Substitutions in a nanobody modelled against a bacterial nucleotidyltransferase

An isoleucine on a helix of the target, a nucleotidyltransferase from the Bacteroidota/Chlorobiota group, sat at the centre of the site, surrounded by hydrophobic side chains of a 119-residue nanobody. All structures and changes in binding described here were computed, and none was measured.

Target sequence, possibly one domain of the protein: MSYQLEVLEILKDVKPILLSKYPIKKIAVFGSVSRKEDEENSDIDILVEFDHSVGMEFIHLCYELENLLKRKVDLVSRNGIKEKYFKEIESELIYV

Starting nanobody: EVQLVESGGGLVQPGGSLRLSCAASGRTSGISVAGWFRQAPGQEREFVALISWSDGSTDYSDSAKGRFTISRDNAKNTVYLQMNSLKPEDTGVYFCAALSRGGFDRVYWGQGTQVTVSS

The two are predicted to dock like this:
């Protein structure tokens, strides 16, 4: 099983639990894992869209994802992203 | 980009105190939340305390409540963790974290500072 598929399966399995704890609307993988260009110990880029703006929950989610995936997670929020940055990653998003 | 540098760790006896500092540099104007996590050998990183930049509200783990106090100094872009009544179970590497809002909302982590509570 590819590393991308492993990451996606873990996220699919935990998604119901995460949705019960955080106001998550959508969650996706992007970056090197999405492009199948990841190296050993590469960070996992995850984009999240929340139902509303969050503060401390963002850090809690980031740390919880790192514990679940056993890898550093670069978590970004759709809610806070400027359009020009979103356009750069939009085509590589893999929603879970 | 934000850089976080922790300091203040060390060796202390049970019952003692330490004050950790986390200095933020770089694009610090977007920092909205900051705080502390810790990791003991062979364990997962765990939450200790967080503070909001906007209203100063705080959140503590159960293990930190009553013993640890998080605070901030806006002029120095620094967050502090005052740790009192330290126990051997508090031993670990303490990491600073900050949520910065900008082109993306992102979490930054420091390199960590070692805290050892031992007689």
């Amino acid at each position: 099983m590819s590393y991308q598929l492993e990451v996606l399966e873990i996220l699919k399995d935990v998604k119901p639990i995460l949705l019960s704890k955080y106001p998550i609307k959508k969650i996706a993988v992007f970056g090197s894992v999405s492009r199948k260009e990841d190296e050993e110990n590469s960070d996992i880029d995850i984009l999240v869209e929340f139902d509303h703006s969050v503060g401390m929950e963002f850090i809690h989610l980031c740390y919880e994802l790192e514990n679940l995936l056993k890898r550093k997670v670069d978590l970004v929020s759709r809610n806070g992203i400027k359009e020009k940055y979103f356009k750069e990653i939009e085509s590589e998003l893999i929603y879970v | 980009e934000v850089q976080l540098v922790e300091s203040g760790g060390g060796l202390v006896q049970p019952g003692g105190s330490l004050r950790l500092s986390c200095a933020a540099s770089g694009r610090t104007s977007g920092i909205s939340v900051a705080g502390w996590f810790r990791q003991a050998p062979g364990q997962e990183r765990e939450f200790v305390a967080l503070i909001s930049w906007s209203d100063g509200s705080t959140d503590y783990s159960d293990s930190a409540k009553g013993r640890f106090t998080i605070s901030r100094d806006n002029a120095k872009n620094t967050v502090y963790l005052q740790m009192n009544s330290l126990k051997p179970e508090d031993t670990g590497v303490y990491f600073c974290a900050a949520l910065s809002r900008g082109g993306f909302d992102r979490v930054y982590w420091g390199q960590g500072t070692q805290v050892t509570v031992s007689s």

Numbering is sequential along each chain and follows no antibody scheme. Target residues are labelled as such, and all others belong to the nanobody. At the start, V33 of CDR1, framework F37, L50 of CDR2, and L99 and V107 of CDR3 surrounded target I59. Framework E44 and R45 formed salt bridges with target K70 and E66, respectively, while CDR3 reached across to the strand and loop spanning target V76 to K82. Each mutant was made from, and compared with, the best design so far, termed the incumbent.

1. The first mutant combined L50Y and F104Y. L50 had rested on target M56, I59 and H60, and F104, in CDR3, on target V76, I81 and Y85. Per the model, the pair probably lowered affinity, and the starting design remained the incumbent. Y50 kept only target M56, Y104 lost target Y85, and the E44 salt bridge disappeared, although F37 and W109 gained packing. Either tyrosine may have been too large or polar for its place.

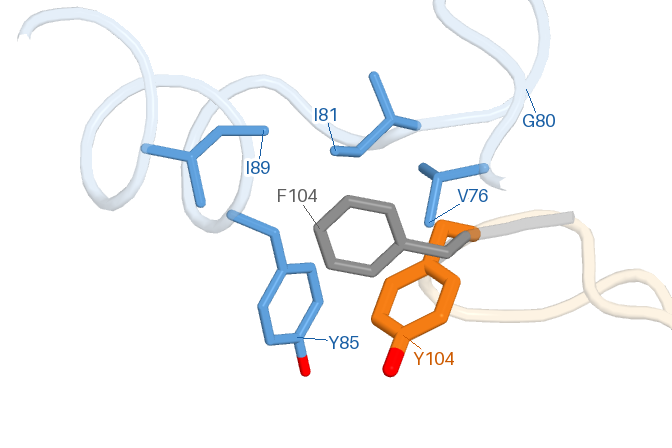
F104Y near target V76, I81 and Y85, with the old side chain in gray, the new one in orange and target residues in blue. Dashes in these pictures mark polar contacts in a single prediction; the description keeps to bonds found in a majority of the models.

2. I51D in CDR2 was paired with G102Q in CDR3. I51 had grazed target M56, and G102 had grazed target G80 and K82. In this variant, predicted recognition of the target was intact, and the incumbent was retained. D51 stayed marginal, Q102 made no lasting contact, and nanobody D59 settled against target M56. Both substituted positions appeared peripheral to the interface.

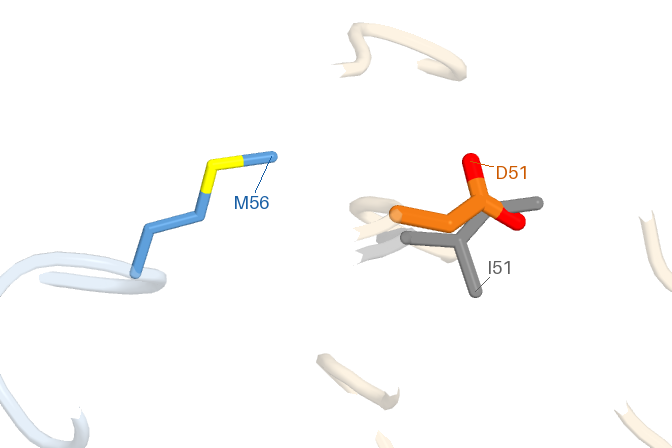
I51D beside target M56.

3. L50N and R106G replaced the leucine on target M56, I59 and H60 and a CDR3 arginine that brushed target F58, D74, L75 and V76. The computed effect on binding was strongly detrimental, and both were discarded. The model could not place this mutant reliably. Asparagine may have suited the hydrophobic contact poorly, or glycine may have loosened CDR3.

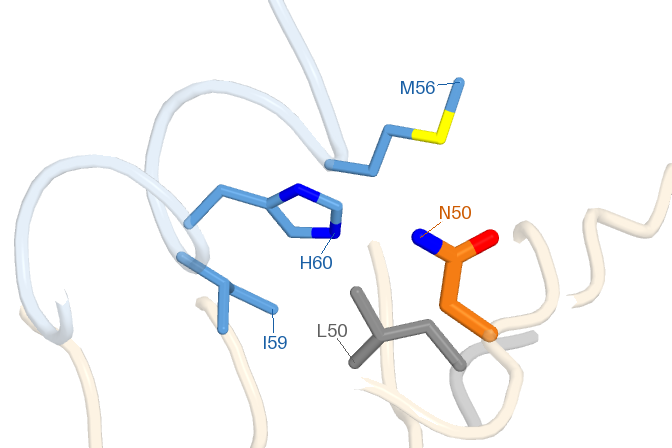
L50N with target M56, I59 and H60.

4. L50Q was combined with L99I. Both leucines had contacted target I59, with L99 also covering target G55 and F58. Per the model, the pair probably lowered affinity sharply, and the incumbent stood. No dependable complex emerged. A polar amide at 50 or branching next to the backbone at 99 could each have disturbed the central packing.

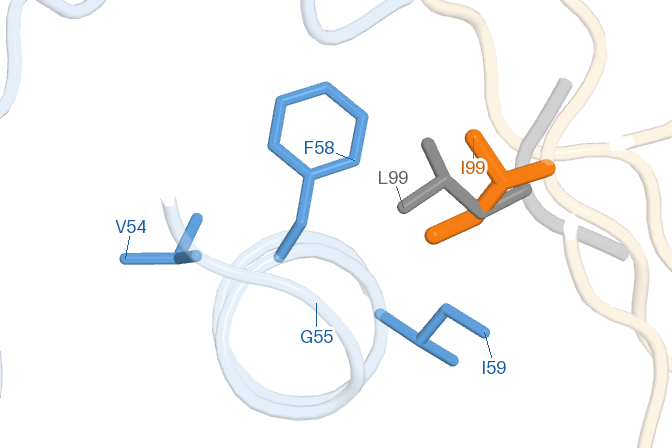
L99I with target G55, F58 and I59.

5. S52E and F104L altered a CDR2 serine at the edge of target M56 and the phenylalanine on target V76, I81 and Y85. Predicted recognition in this variant was essentially unchanged, and neither substitution was carried forward. L104 preserved the phenylalanine's partners, while E52 and nanobody D59 lay against target M56. An aromatic ring at 104 thus seemed dispensable.

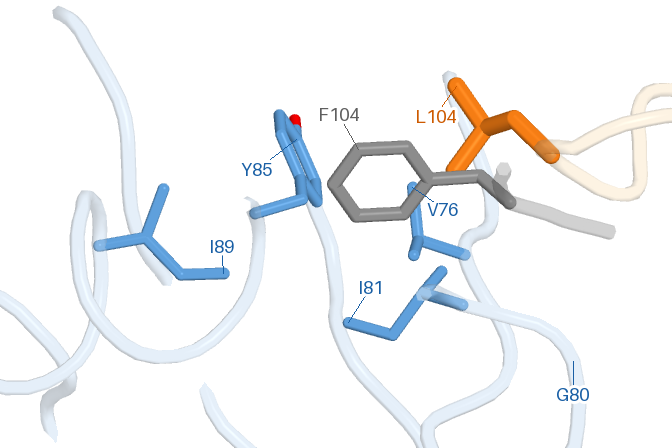
F104L with target V76, I81 and Y85.

6. F104V and D105P changed adjacent CDR3 residues, the first lying on target V76, I81 and Y85 and the second on target F58 and S77. The modelled effect on binding was favorable, and this mutant became the incumbent. V104 retained target V76 and Y85. P105 packed against target S77, G80 and I81 and formed a backbone-to-backbone hydrogen bond with target S77. Proline may have stiffened the loop in a suitable shape while covering the isoleucine that valine no longer reached, but neither substitution was tested alone.

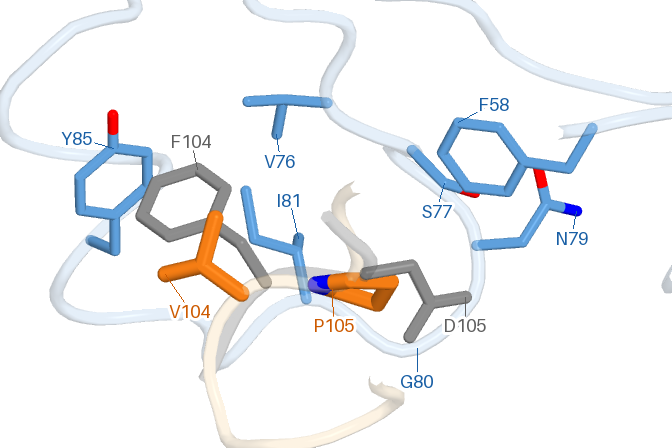
F104V and D105P with target V76, S77, G80, I81 and Y85.

7. V33L and L99Y enlarged two residues over target G55 and I59, where V33 also met target M56 and L99 met target F58. Per the model, they probably reduced affinity severely, and both were dropped. The binding pose became uncertain. Since a glycine lets partners approach closely, there may have been little room above target G55 for either larger side chain.

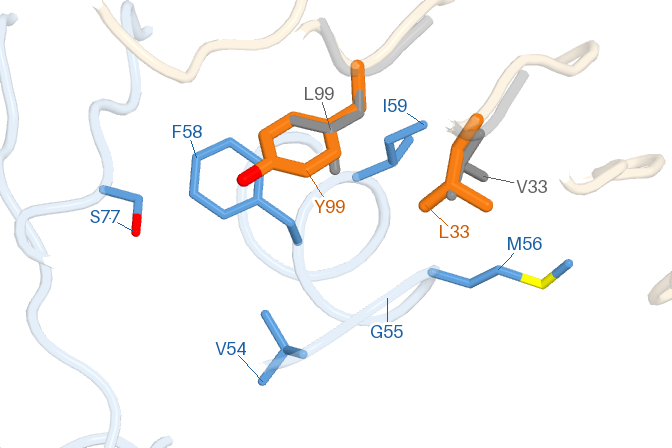
V33L and L99Y with target G55, M56, F58 and I59.

8. P105F replaced the proline that lay against target S77, G80 and I81. In this variant, predicted recognition was much poorer, so proline stayed. F105 contacted target F58 and S77, but the hydrogen bond to target S77 vanished, as did those from R101 to the target V54 backbone and from G103 to the target K82 backbone. V104 reached target I81, and nanobody D59 bonded to target H60, without compensating. The pattern suggested that proline had helped hold CDR3 in register.

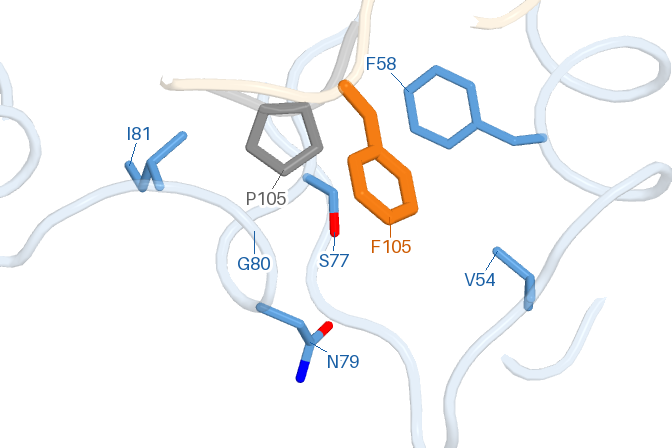
P105F with target F58, S77, G80 and I81.

9. V107Y altered the valine seated among target F58, I59 and C62. Its computed effect on binding was strongly detrimental, and it was rejected. No trustworthy pose was obtained. As the only substitution, tyrosine was responsible, probably because its ring and hydroxyl could not fit this nonpolar recess on the helix.

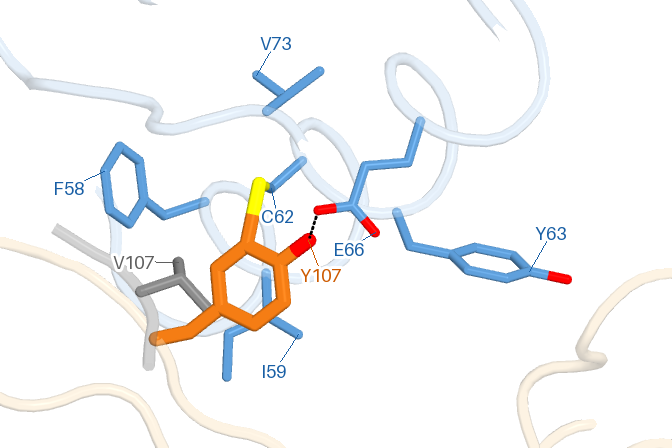
V107Y with target F58, I59, C62 and Y63.

10. W53L replaced a CDR2 tryptophan that had no persistent contact with the target. Per the model, it probably did not alter affinity, and the incumbent was kept. L53 likewise stayed clear of the target, which plausibly explained the tolerance.

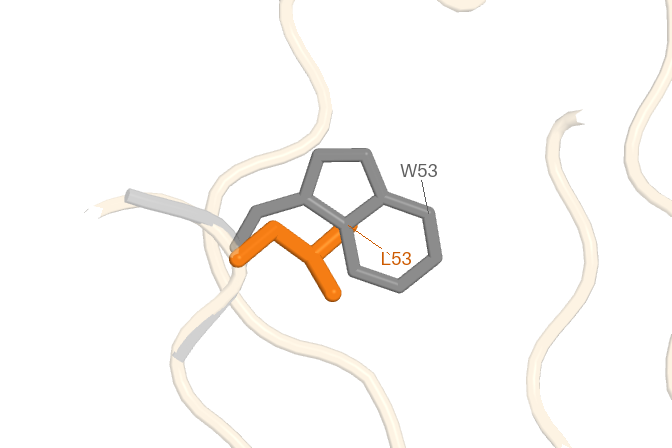
W53L, with no target residue close enough to be drawn.

11. V104W enlarged the valine resting on target V76 and Y85. Predicted recognition in this variant was poorer, and valine was retained. W104 kept those partners and also reached target F30, I81 and I89, so the contacts alone did not explain the decline. Accommodating the indole may have strained the loop.

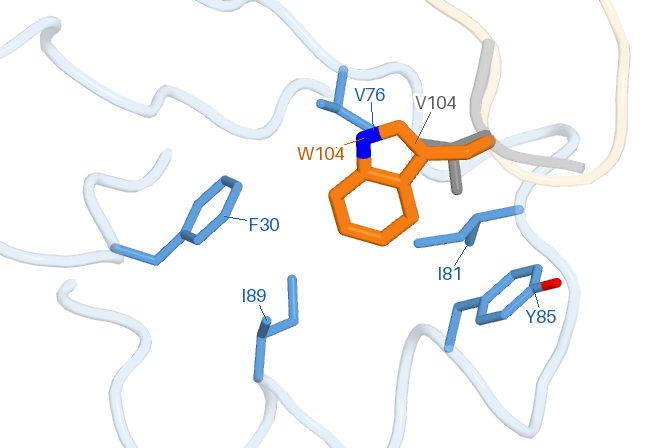
V104W with target F30, V76, I81, Y85 and I89.

12. V107I added one carbon to the valine among target F58, I59 and C62. The modelled effect on binding was favorable, and the mutant became the incumbent. I107 had the same partners and probably filled the recess more completely, without the bulk of tyrosine. Elsewhere, framework F47 formed a backbone hydrogen bond with target Y63, and nanobody D59 bonded to target H60. E44 left target N67, and R45 came near the like charge of target K72.

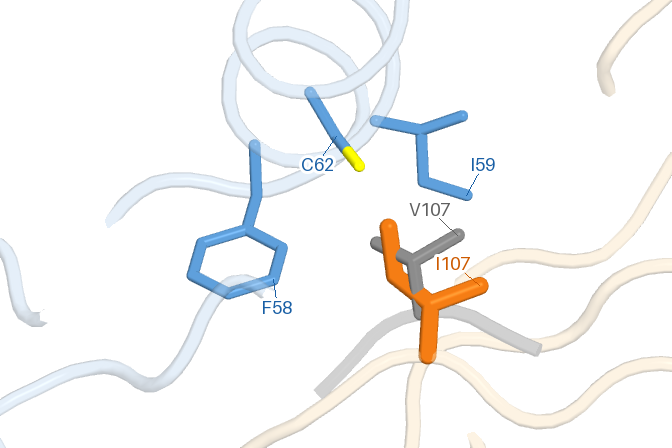
V107I with target F58, I59 and C62.

13. S54G and S57R in CDR2 were combined with A98V in CDR3. Of the original residues, only S57 had approached the target, skimming its M56. Per the model, the set probably left affinity unchanged, and it was not adopted. R57 was similarly marginal, and G54 and V98 made no stable contact, consistent with positions outside the main interface.

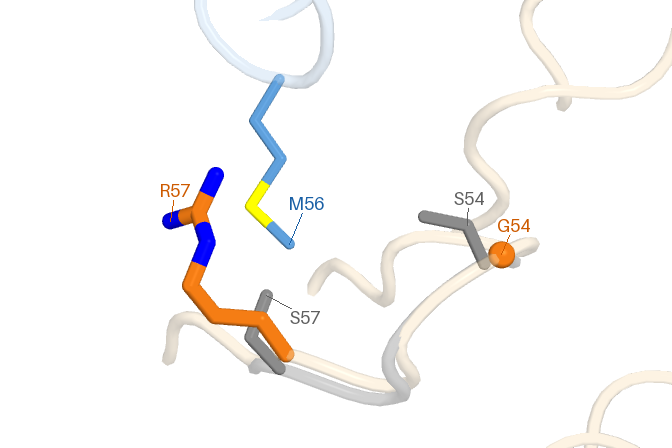
S54G and S57R near target M56.

14. R106P replaced the arginine that lightly touched target F58, D74, L75 and V76. In this variant, predicted recognition was far poorer, and arginine stayed. P106 itself packed against target F58 and V76, but G103 lost its backbone hydrogen bond to target K82 and V104 lost target V76. R45 no longer sat near target K72. Despite its faint contacts, R106 apparently supported the arrangement of the preceding loop residues.

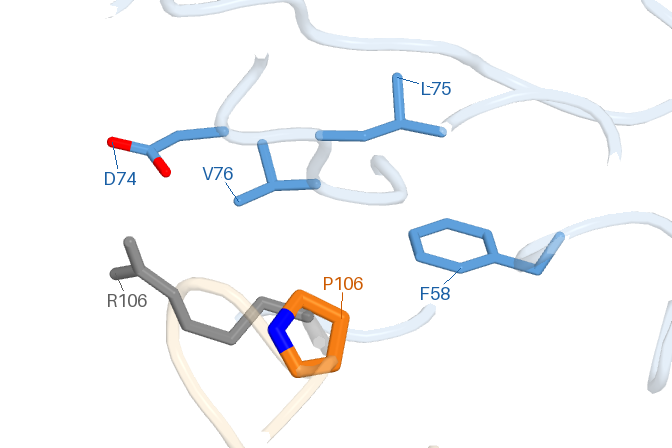
R106P with target F58, D74, L75 and V76.

15. V33L was paired with R106Y, changing the valine on target G55, M56 and I59 and the arginine beside the target strand. The computed effect on binding was strongly detrimental, and the incumbent stood. The nanobody could not be positioned with confidence. Crowding at 33 and disturbance of CDR3 were both plausible and could not be separated.

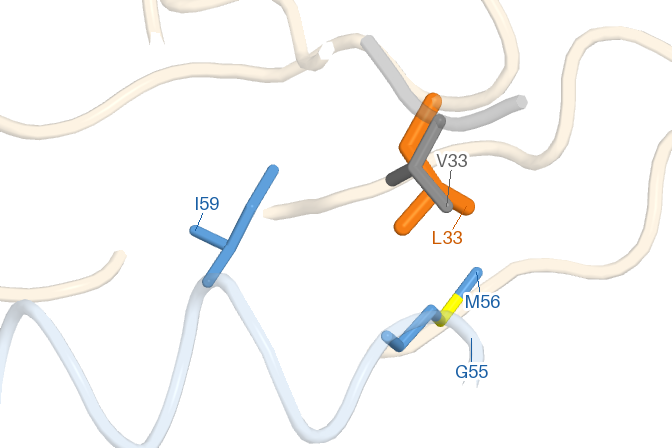
V33L with target G55, M56 and I59.

16. L50Y, T58K and I107Y were introduced together. L50 and I107 had both contacted target I59, whereas T58, in CDR2, had only grazed target M56. Per the model, the combination probably lowered affinity greatly, and it was discarded. No reliable pose was found. Tyrosine at 107 had sufficed for such a result in mutant 9, so little could be inferred about the other two substitutions.

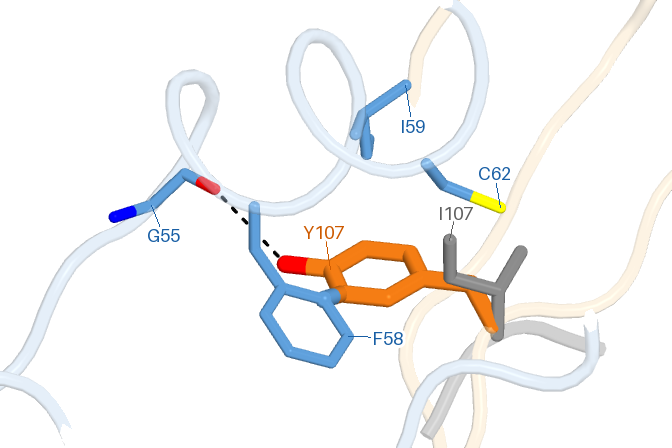
I107Y with target G55, F58, I59 and C62.

17. S32A, S52D and S100N replaced one serine in each CDR. S52 had brushed target M56, and the others had made no consistent contact. Predicted recognition in this variant was better, and it became the incumbent. The new residues remained equally peripheral, but R106 now packed against target V76. An indirect effect on loop shape was possible, although the contacts did not establish a cause or single out a substitution.

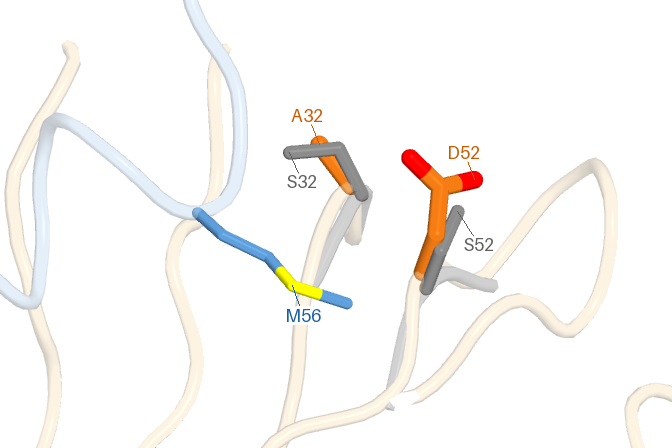
S32A and S52D near target M56.

18. S57M and R106L changed the serine bordering target M56 and the arginine now lying on target V76. The modelled effect on binding was strongly detrimental, and neither was kept. M57 stayed marginal, and L106 contacted target F58 instead. G103 lost its hydrogen bond to target K82, and V104 lost target V76 and Y85. The resemblance to mutant 14 pointed to the loss of arginine as the likelier cause.

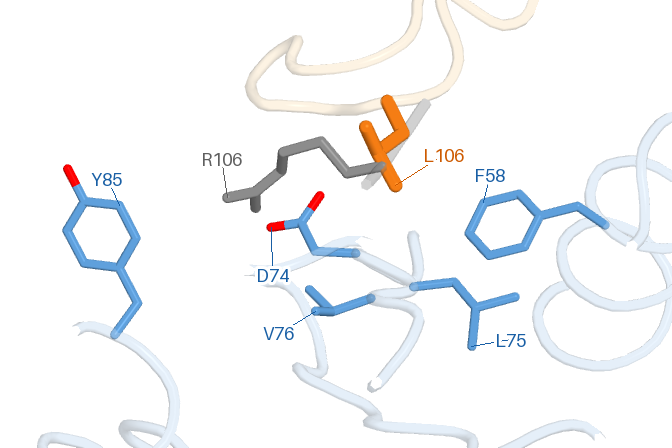
R106L with target F58, D74, L75, V76 and Y85.

The best design overall was mutant 17, which carried S32A, S52D, S100N, F104V, D105P and V107I. It had a confidently modelled interface and was predicted to bind far better than the starting nanobody.

Final nanobody: EVQLVESGGGLVQPGGSLRLSCAASGRTSGIAVAGWFRQAPGQEREFVALIDWSDGSTDYSDSAKGRFTISRDNAKNTVYLQMNSLKPEDTGVYFCAALNRGGVPRIYWGQGTQVTVSS

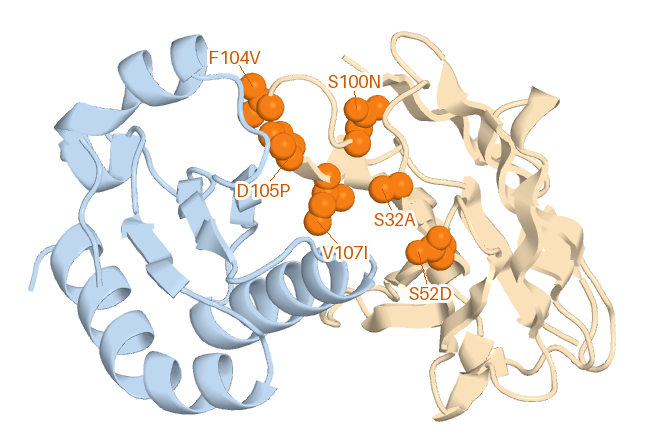
The final complex, with the target in pale blue, the nanobody in pale orange and side chains that differ from the start as orange spheres.

For this target, the predictions favored closely fitted aliphatic side chains around target I59 and its neighbours: valine at nanobody position 33, leucine at 50 and 99, and isoleucine at 107. The evidence was clearest at 107, where isoleucine improved on valine and tyrosine was strongly disfavored. Every mutant altering 33, 50 or 99 fared worse, though always with other substitutions present. Framework F37 and F47 and the E44 and R45 salt bridges completed this face but were not varied.

Along the target strand and loop, the predictions favored a compact hydrophobic residue at 104, proline at 105 and arginine at 106, with backbone hydrogen bonds to target S77 and K82 preserved. Much of CDR2 outside position 50 tolerated change, and A32, D52 and N100 were favored only as a set. The changes to avoid were bulky or polar residues around target I59, tryptophan at 104, phenylalanine at 105 and loss of R106, even where the replacement made new contacts of its own.